The target is a phage tail terminator family protein from Clostridium.

Target sequence: MVAYNDIRNAFKTIITENYNGIPIYDESIQQGFKAPAFFMQLIPINGERENKNSKSRLMMMDVQYFPKDNSTDDAFDVVDGLENLFRDSIDVNGRSLKLEYTQYQTEYDGTGIVLHFNIFINYFELIREEPTGETASEVIVKGV

Starting minibinder sequence: SPKRFEDMPLEEQRLRREVWSLMSQVRALLAKGEANLTPDEQAELASLKRQAEVVPKAVIAMN

Predicted starting complex, target first:
Amino acid sequence: MVAYNDIRNAFKTIITENYNGIPIYDESIQQGFKAPAFFMQLIPINGERENKNSKSRLMMMDVQYFPKDNSTDDAFDVVDGLENLFRDSIDVNGRSLKLEYTQYQTEYDGTGIVLHFNIFINYFELIREEPTGETASEVIVKGV
Amino acid sequence: SPKRFEDMPLEEQRLRREVWSLMSQVRALLAKGEANLTPDEQAELASLKRQAEVVPKAVIAMN
Repeated sequence: MVAYNDIRNAFKTIITENYNGIPIYDESIQQGFKAPAFFMQLIPINGERENKNSKSRLMMMDVQYFPKDNSTDDAFDVVDGLENLFRDSIDVNGRSLKLEYTQYQTEYDGTGIVLHFNIFINYFELIREEPTGETASEVIVKGV
Repeated sequence: SPKRFEDMPLEEQRLRREVWSLMSQVRALLAKGEANLTPDEQAELASLKRQAEVVPKAVIAMN
């Protein structure tokens, strides 16, 4: 079973290992950071039942990067690096999740440029019920 | 091998721009704090996510 926070932590680990010394913040910080910095927001889009025993989960990981000195060259270096890191799959708790595609865009946030690197993830999860002769109290885990 | 955006079919280019636009609107609503959304904004968020489901799946099917 793969929880959303497990997915977020896997991305954090990879980025930290490859961009050592650059802080990664979550969506709760709005001010008081200094570039360069990463922000991450995992956005669930859909949980669709595929059949009685499984459903698909579609989500987007938005990796945001605030480049050093508002440098466009730095932003493009990070695009190249993230495309290399997130080319095919990501290991989350021993399960390999396919990274379906990526795309990026830059925006101006009023103080400088921000790179948005979007990673789309679609994977199947099991809808598990306990097969027992006694009263089952297990909740179906939608995140796996 | 990753395809360059300008080398993609024109339909894929349009779909990817649409994905960006939809997800930008989703992010703008989420930036207000999900607990702070009005009922109308909550409905808009749900509608945007339904639209975003169709378009990213279309891009996935092309790749």

Every structure and binding effect described here is a computed prediction, and none is a measurement.

## Candidate 1: A52P

Problem: Is predicted binding to the target diminished in the A52P variant?

Solution: Yes, greatly, and the starting design stays. Ala52, in the binder's second helix, only grazes the target's Ile45, yet with proline there the complex cannot be modelled reliably. Proline lacks the backbone NH that a helix uses for hydrogen bonding, so the damage probably lies in the binder's own shape.

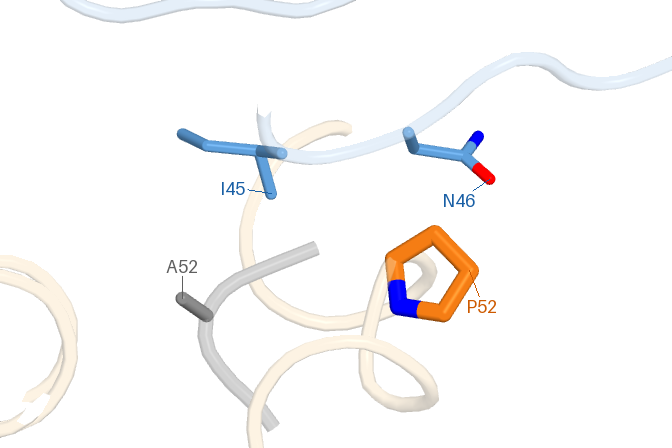
A52P laid onto the earlier design's pose near the target's Ile45 and Asn46, with the old side chain gray, the new one orange and target residues blue. The close-ups each come from a single predicted structure, whose polar contacts are dashed; a bond that most other predictions lack is treated as absent in the text.

## Candidate 2: V59L

Problem: Is predicted binding preserved in the V59L variant?

Solution: No, it is reduced, and Val59 stays. Either side chain at this second-helix position rests against the target's Tyr101. With leucine, however, the binder's Arg16 loses touch with that ring, and its Arg27 leaves the target's His116. The longer side chain may shift how the helices sit.

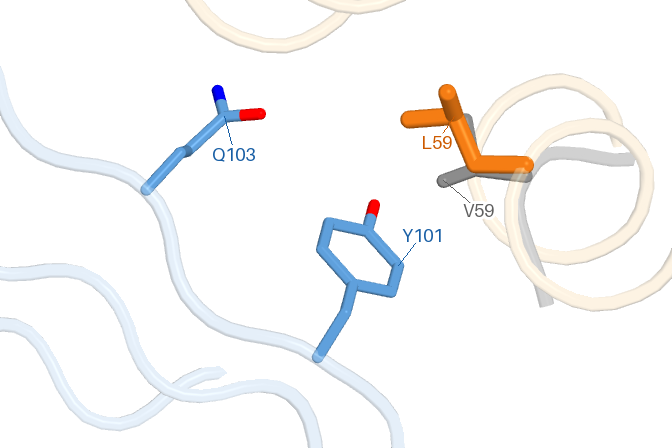
V59L beside the target's Tyr101 and Gln103.

## Candidate 3: P56K

Problem: Would you expect P56K to be a favourable swap for binding?

Solution: No, it is predicted to be highly unfavourable and is dropped. Pro56, in the binder's second helix, lies against the target's Phe120, whereas the lysine variant finds no dependable binding arrangement. A likely reason is that this nonpolar spot offers little to repay burying a charge.

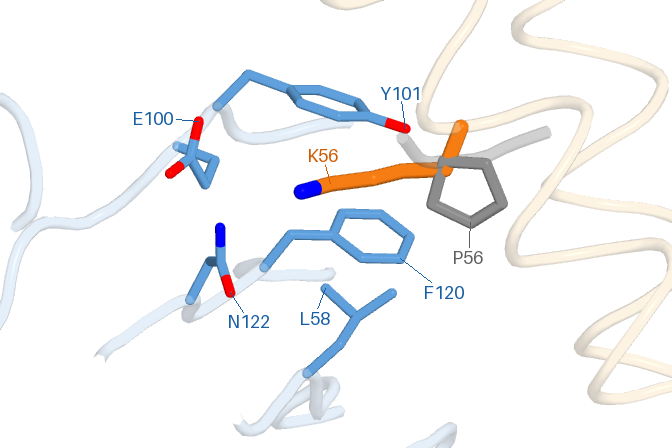
P56K with the target's Leu58, Glu100, Tyr101, Phe120 and Asn122.

## Candidate 4: I60E

Problem: If I60E went into the binder, would the modelled complex be more or less stable?

Solution: Much less stable, so Ile60 stays. Near the end of the second helix, isoleucine covers the target's Glu100 and Tyr101. Glutamate forms a salt bridge with the target's Lys98, but gives up Tyr101 and brings its negative charge close to Glu100. The bridge apparently cannot make up for repulsion and lost nonpolar contact.

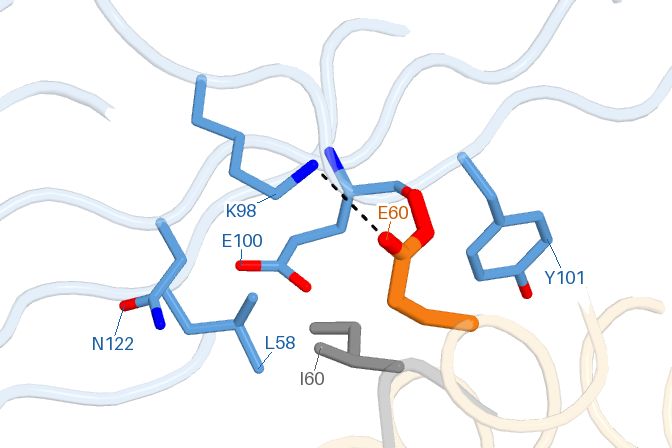
I60E among the target's Leu58, Lys98, Glu100, Tyr101 and Asn122.

## Candidate 5: K57S

Problem: What is the predicted effect of K57S on binding?

Solution: Negative, and the swap is set aside. From the binder's second helix, Lys57 forms a salt bridge with the target's Glu48 and leans on its Leu58. Serine holds no lasting contact with the target, presumably because it is too short to reach.

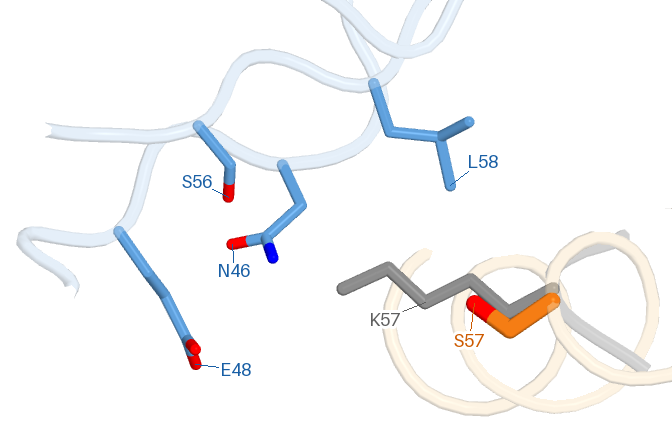
K57S near the target's Asn46, Glu48, Ser56 and Leu58.

## Candidate 6: S21E

Problem: Is predicted binding worse or better with S21E?

Solution: Neither; it is about the same, and Ser21 stays. At this position in the binder's first helix, neither serine nor glutamate engages the target. Elsewhere, the binder's Lys57 picks up a salt bridge to the target's Glu50 while its Arg27 leaves the target's His116, with no clear net effect.

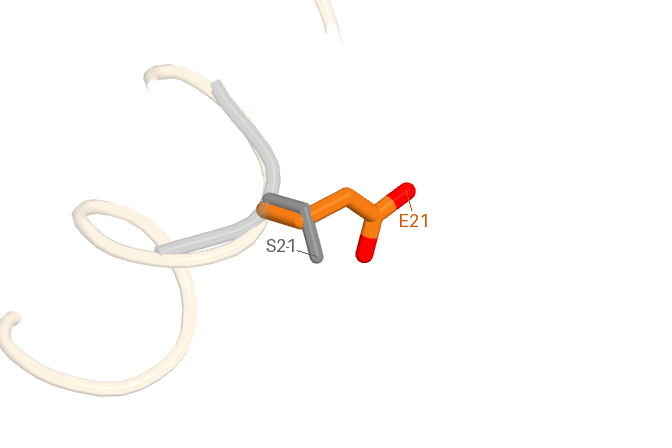
S21E, with no target residue close enough to draw.

## Candidate 7: A52G

Problem: Does A52G diminish predicted binding?

Solution: Yes, severely, so Ala52 stays. Alanine skims the target's Ile45, and glycine skims both Ile45 and Leu58, so the contacts hardly explain the loss. Glycine makes a backbone floppy, while proline interrupts its hydrogen bonds. That both fare so badly suggests the binder needs a well-formed helix here, which alanine favours.

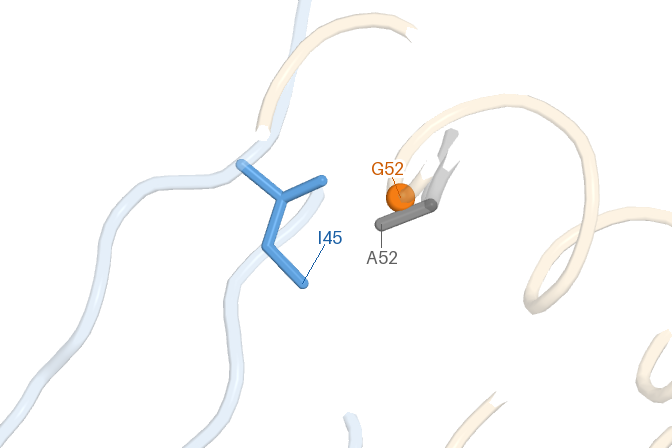
A52G beside the target's Ile45.

## Candidate 8: K57Y

Problem: Is predicted binding preserved with K57Y?

Solution: No, it falls, and Lys57 stays. Tyrosine keeps lysine's contact with the target's Leu58 and adds one with Arg49, but cannot form the salt bridge to Glu48. The binder's Glu53 also loses its hydrogen bond to the target's Asn46. Taken with the serine result, this suggests that a positive charge matters more than bulk beside this acidic loop.

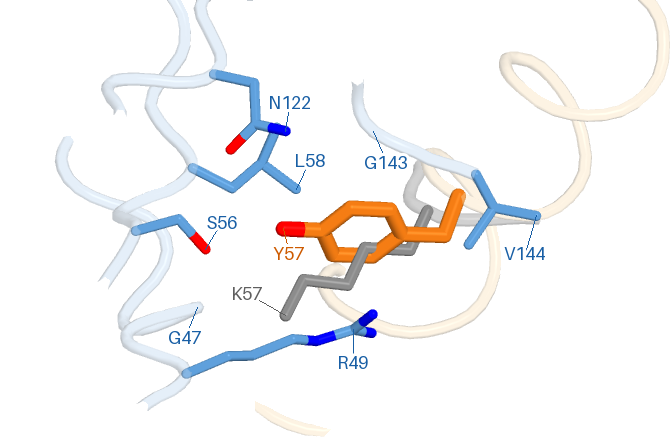
K57Y with the target's Gly47, Arg49, Ser56, Leu58 and Asn122 among the residues drawn.

## Candidate 9: A58K

Problem: Could you say whether A58K is predicted to favour binding?

Solution: It is, and this becomes the best design so far. Neither alanine nor lysine at this second-helix position makes lasting contact with the target, so any benefit is presumably indirect. The binder's Val19 now meets the target's Tyr101 and Gln103, and its Met23 meets Phe120. Meanwhile the binder's Arg16, Arg27 and Lys57 stop resting against the target's Gln103, His116 and Leu58, respectively. These shifts do not settle why the prediction improves.

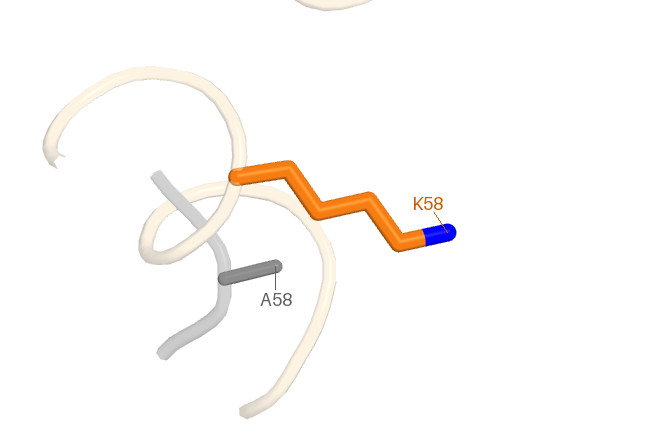
A58K, with no target residue near enough to be shown.

## Candidate 10: P2A

Problem: With P2A added to the A58K design, would the modelled complex be more or less stable?

Solution: About equally stable, and Pro2 stays. This proline, in the loop at the binder's start, touches the target's helical Glu83. Alanine lets that contact go at no evident cost, so it seems to contribute little.

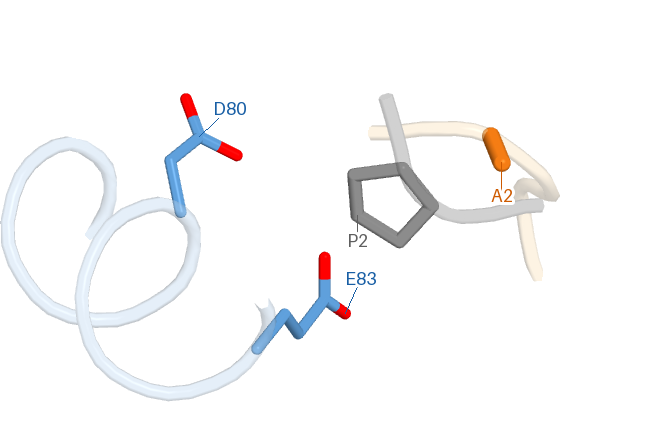
P2A near the target's Asp80 and Glu83.

## Candidate 11: W20R

Problem: What does W20R do to predicted binding?

Solution: Negative, and strongly so; Trp20 stays. From the binder's first helix, tryptophan spreads across Gln105, Glu107 and His116 on the target's strands. Of these, arginine keeps only Gln105, while adding a hydrogen bond to the backbone of the target's Tyr104. The binder's Arg27 gains a salt bridge to the target's Glu107 and a contact with His116, but these apparently cannot replace a broad, flat ring.

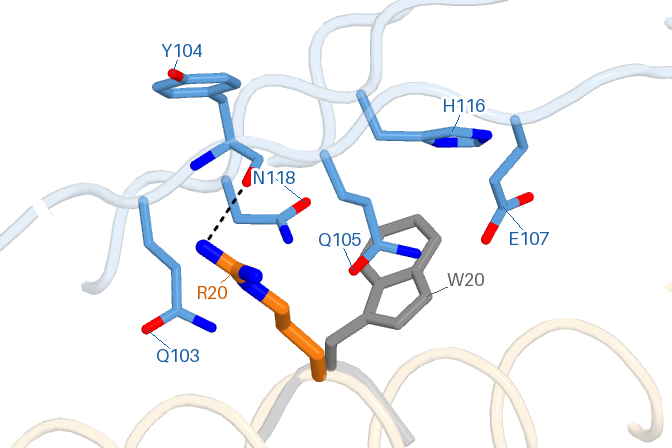
W20R with the target's Gln103, Tyr104, Gln105, Glu107, His116 and Asn118.

## Candidate 12: W20T

Problem: Does predicted binding come out worse or better with W20T?

Solution: Worse, and the A58K design stands. Threonine touches the target's Gln105 and hydrogen bonds to Gln103, and the binder's Arg16 gains a hydrogen bond to the target's Tyr101. Like arginine, though, threonine gives up tryptophan's contacts with the target's Glu107 and His116. Both results suggest that covering this surface is worth more than extra hydrogen bonds.

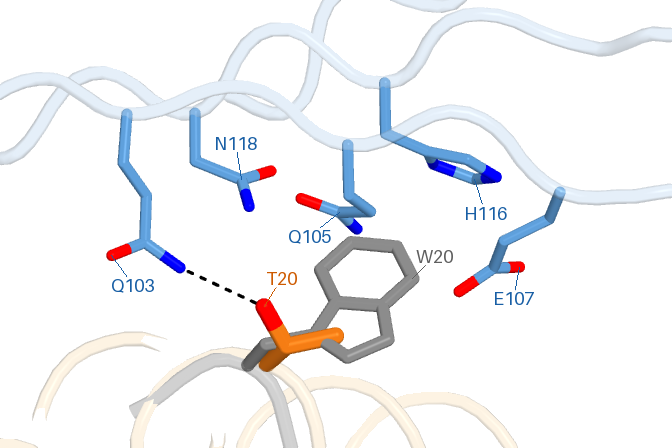
W20T with the target's Gln103, Gln105, Glu107, His116 and Asn118.

## Candidate 13: P56I

Problem: Is predicted binding diminished in the P56I variant?

Solution: No, it is enhanced, and A58K+P56I is now the best design so far. In the A58K design, the binder's Pro56 touches the target's Tyr101 and Phe120; isoleucine instead lies against Leu58 and Phe120. It probably suits this greasy patch, and it restores a backbone NH to the helix. Lysine also has that NH yet fared badly, so nonpolar character seems to be the requirement. The contacts that the binder's Val19 and Met23 gained with A58K disappear, which suggests they are dispensable.

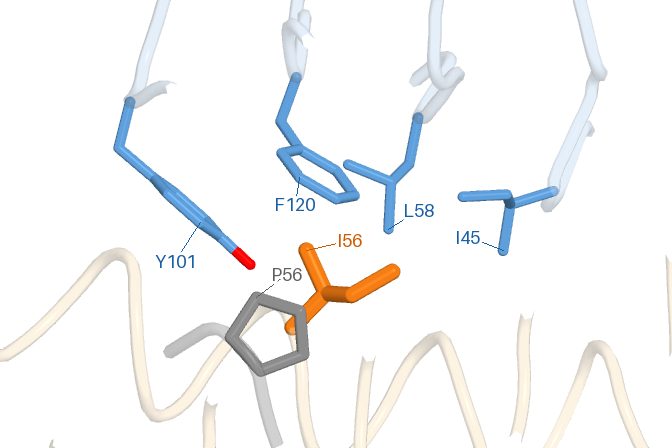
P56I among the target's Ile45, Leu58, Tyr101 and Phe120.

## Candidate 14: E53D

Problem: Does the E53D variant preserve predicted binding?

Solution: Yes, essentially, and with no clear gain Glu53 stays. In the binder's second helix, glutamate hydrogen bonds to the target's Asn46 and touches Asn46 and Leu58, while sitting close to the like-charged Glu48. The shorter aspartate keeps the bond and the packing and avoids that close approach, but the relief seems to count for little.

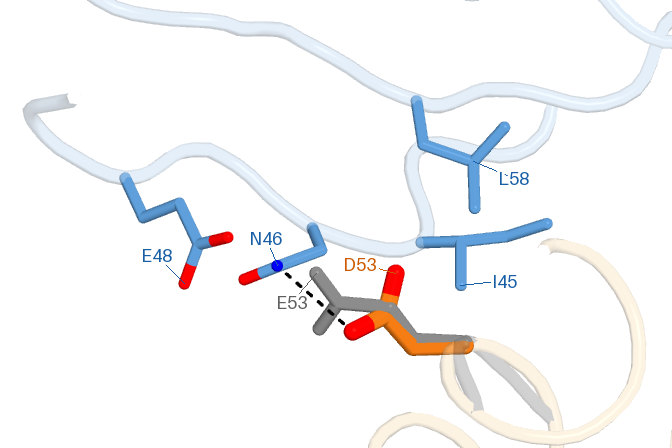
E53D near the target's Ile45, Asn46, Glu48 and Leu58.

## Candidate 15: R50S

Problem: Is R50S expected to be a favourable swap for binding?

Solution: It is predicted to be neutral and is not carried forward. Neither arginine nor serine at this position in the binder's second helix holds on to the target. Compare the binder's Lys57, where serine cost a salt bridge: here there is none to lose.

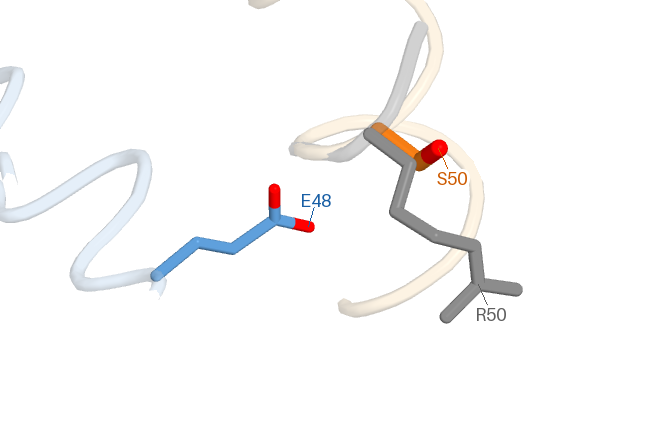
R50S with the target's Glu48.

## Candidate 16: K57R

Problem: Would K57R make the modelled complex more or less stable?

Solution: It stays about equally stable, and Lys57 is kept. In the best design so far, this lysine pairs with the target's Glu50. Arginine trades that salt bridge for hydrogen bonds to the target's Ser56 and Asn122. Since serine and tyrosine both fared worse in the starting design, the position seems to want a long, positive side chain, though not any one partner.

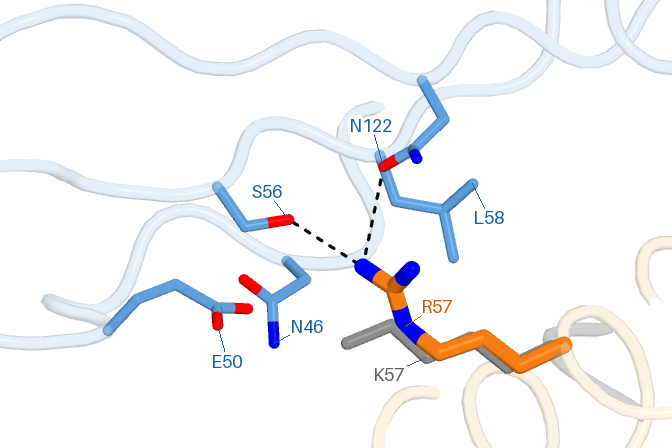
K57R with the target's Asn46, Glu50, Ser56, Leu58 and Asn122.

## Candidate 17: R16Y

Problem: What is the computed effect of R16Y on binding?

Solution: Negative, so Arg16 stays. From the binder's first helix, arginine lies along the target's Tyr101 and Gln103 and hydrogen bonds to the backbone of Thr102. Tyrosine keeps the packing but bonds to the backbone of the target's Tyr104 instead. The binder's Trp20 gains contacts, while its Ile60 loses the target's Tyr101. Losing the Thr102 bond and the Ile60 contact may outweigh the gains, though the contacts leave this uncertain.

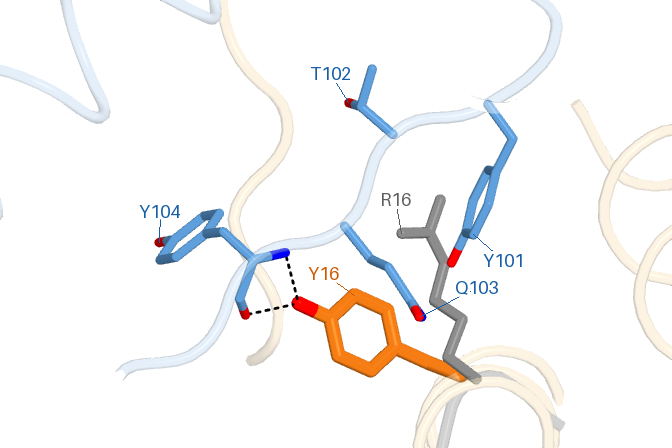
R16Y along the target's Tyr101, Thr102, Gln103 and Tyr104.

## Candidate 18: E53T

Problem: Is binding predicted to be worse or better with E53T?

Solution: Neither; it is roughly unchanged, and Glu53 stays. Threonine still touches the target's Asn46 and Leu58, but sheds both the hydrogen bond to Asn46 and the charge near Glu48. The binder's Lys57 now forms a salt bridge with that Glu48. Together with aspartate, this suggests a tolerant position where neither the charge nor the bond is essential.

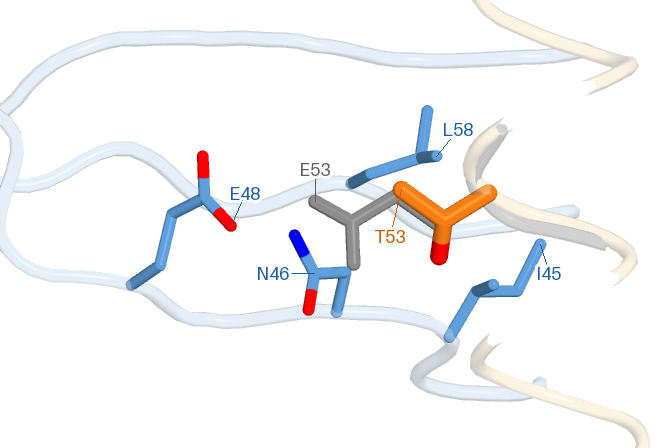
E53T near the target's Ile45, Asn46, Glu48 and Leu58.

## The best design

The best design overall is A58K+P56I. It is predicted to bind far better than the starting design, and its interface is modelled with confidence.

Final sequence: SPKRFEDMPLEEQRLRREVWSLMSQVRALLAKGEANLTPDEQAELASLKRQAEVVIKKVIAMN

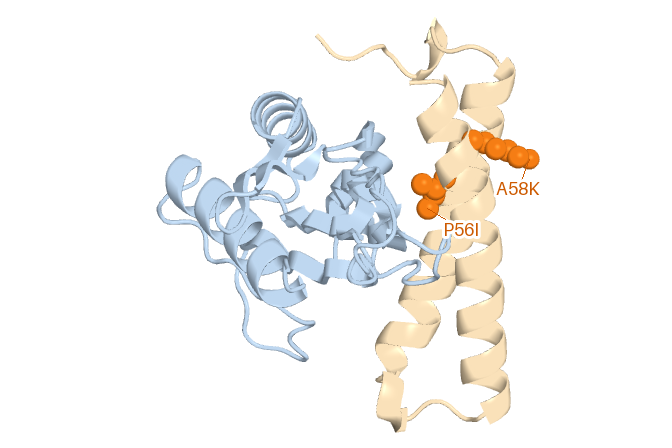
The whole final complex, with the target pale blue, the binder pale orange and the side chains changed by A58K+P56I as orange spheres.

## What this target wants

The predictions favour a binder whose helices lay mostly nonpolar side chains across the target's strands. On the first helix, they favour a broad aromatic ring at position 20, over the target's Gln105, Glu107 and His116, and arginine at 16, beside Tyr101 to Gln103. On the second, they favour isoleucine at 56 against the target's Leu58 and Phe120, valine at 59 and isoleucine at 60 against Tyr101, and lysine or arginine at 57. Alanine at 52 and lysine at 58 are also preferred, probably for indirect reasons.

The binder's Val19, Met23, Arg27, Leu30 and Lys49 complete the modelled interface, including nonpolar contacts with the target's Ile43, Ile45, Met60 and Phe120 and a salt bridge to its Asp62, but none was varied. Binder positions 2, 21, 50 and 53 tolerate the swaps tried.

The predictions argue against proline or glycine at binder position 52, lysine at 56, glutamate at 60, leucine at 59, tyrosine at 16, serine or tyrosine at 57, and trading the ring at 20 for a polar side chain.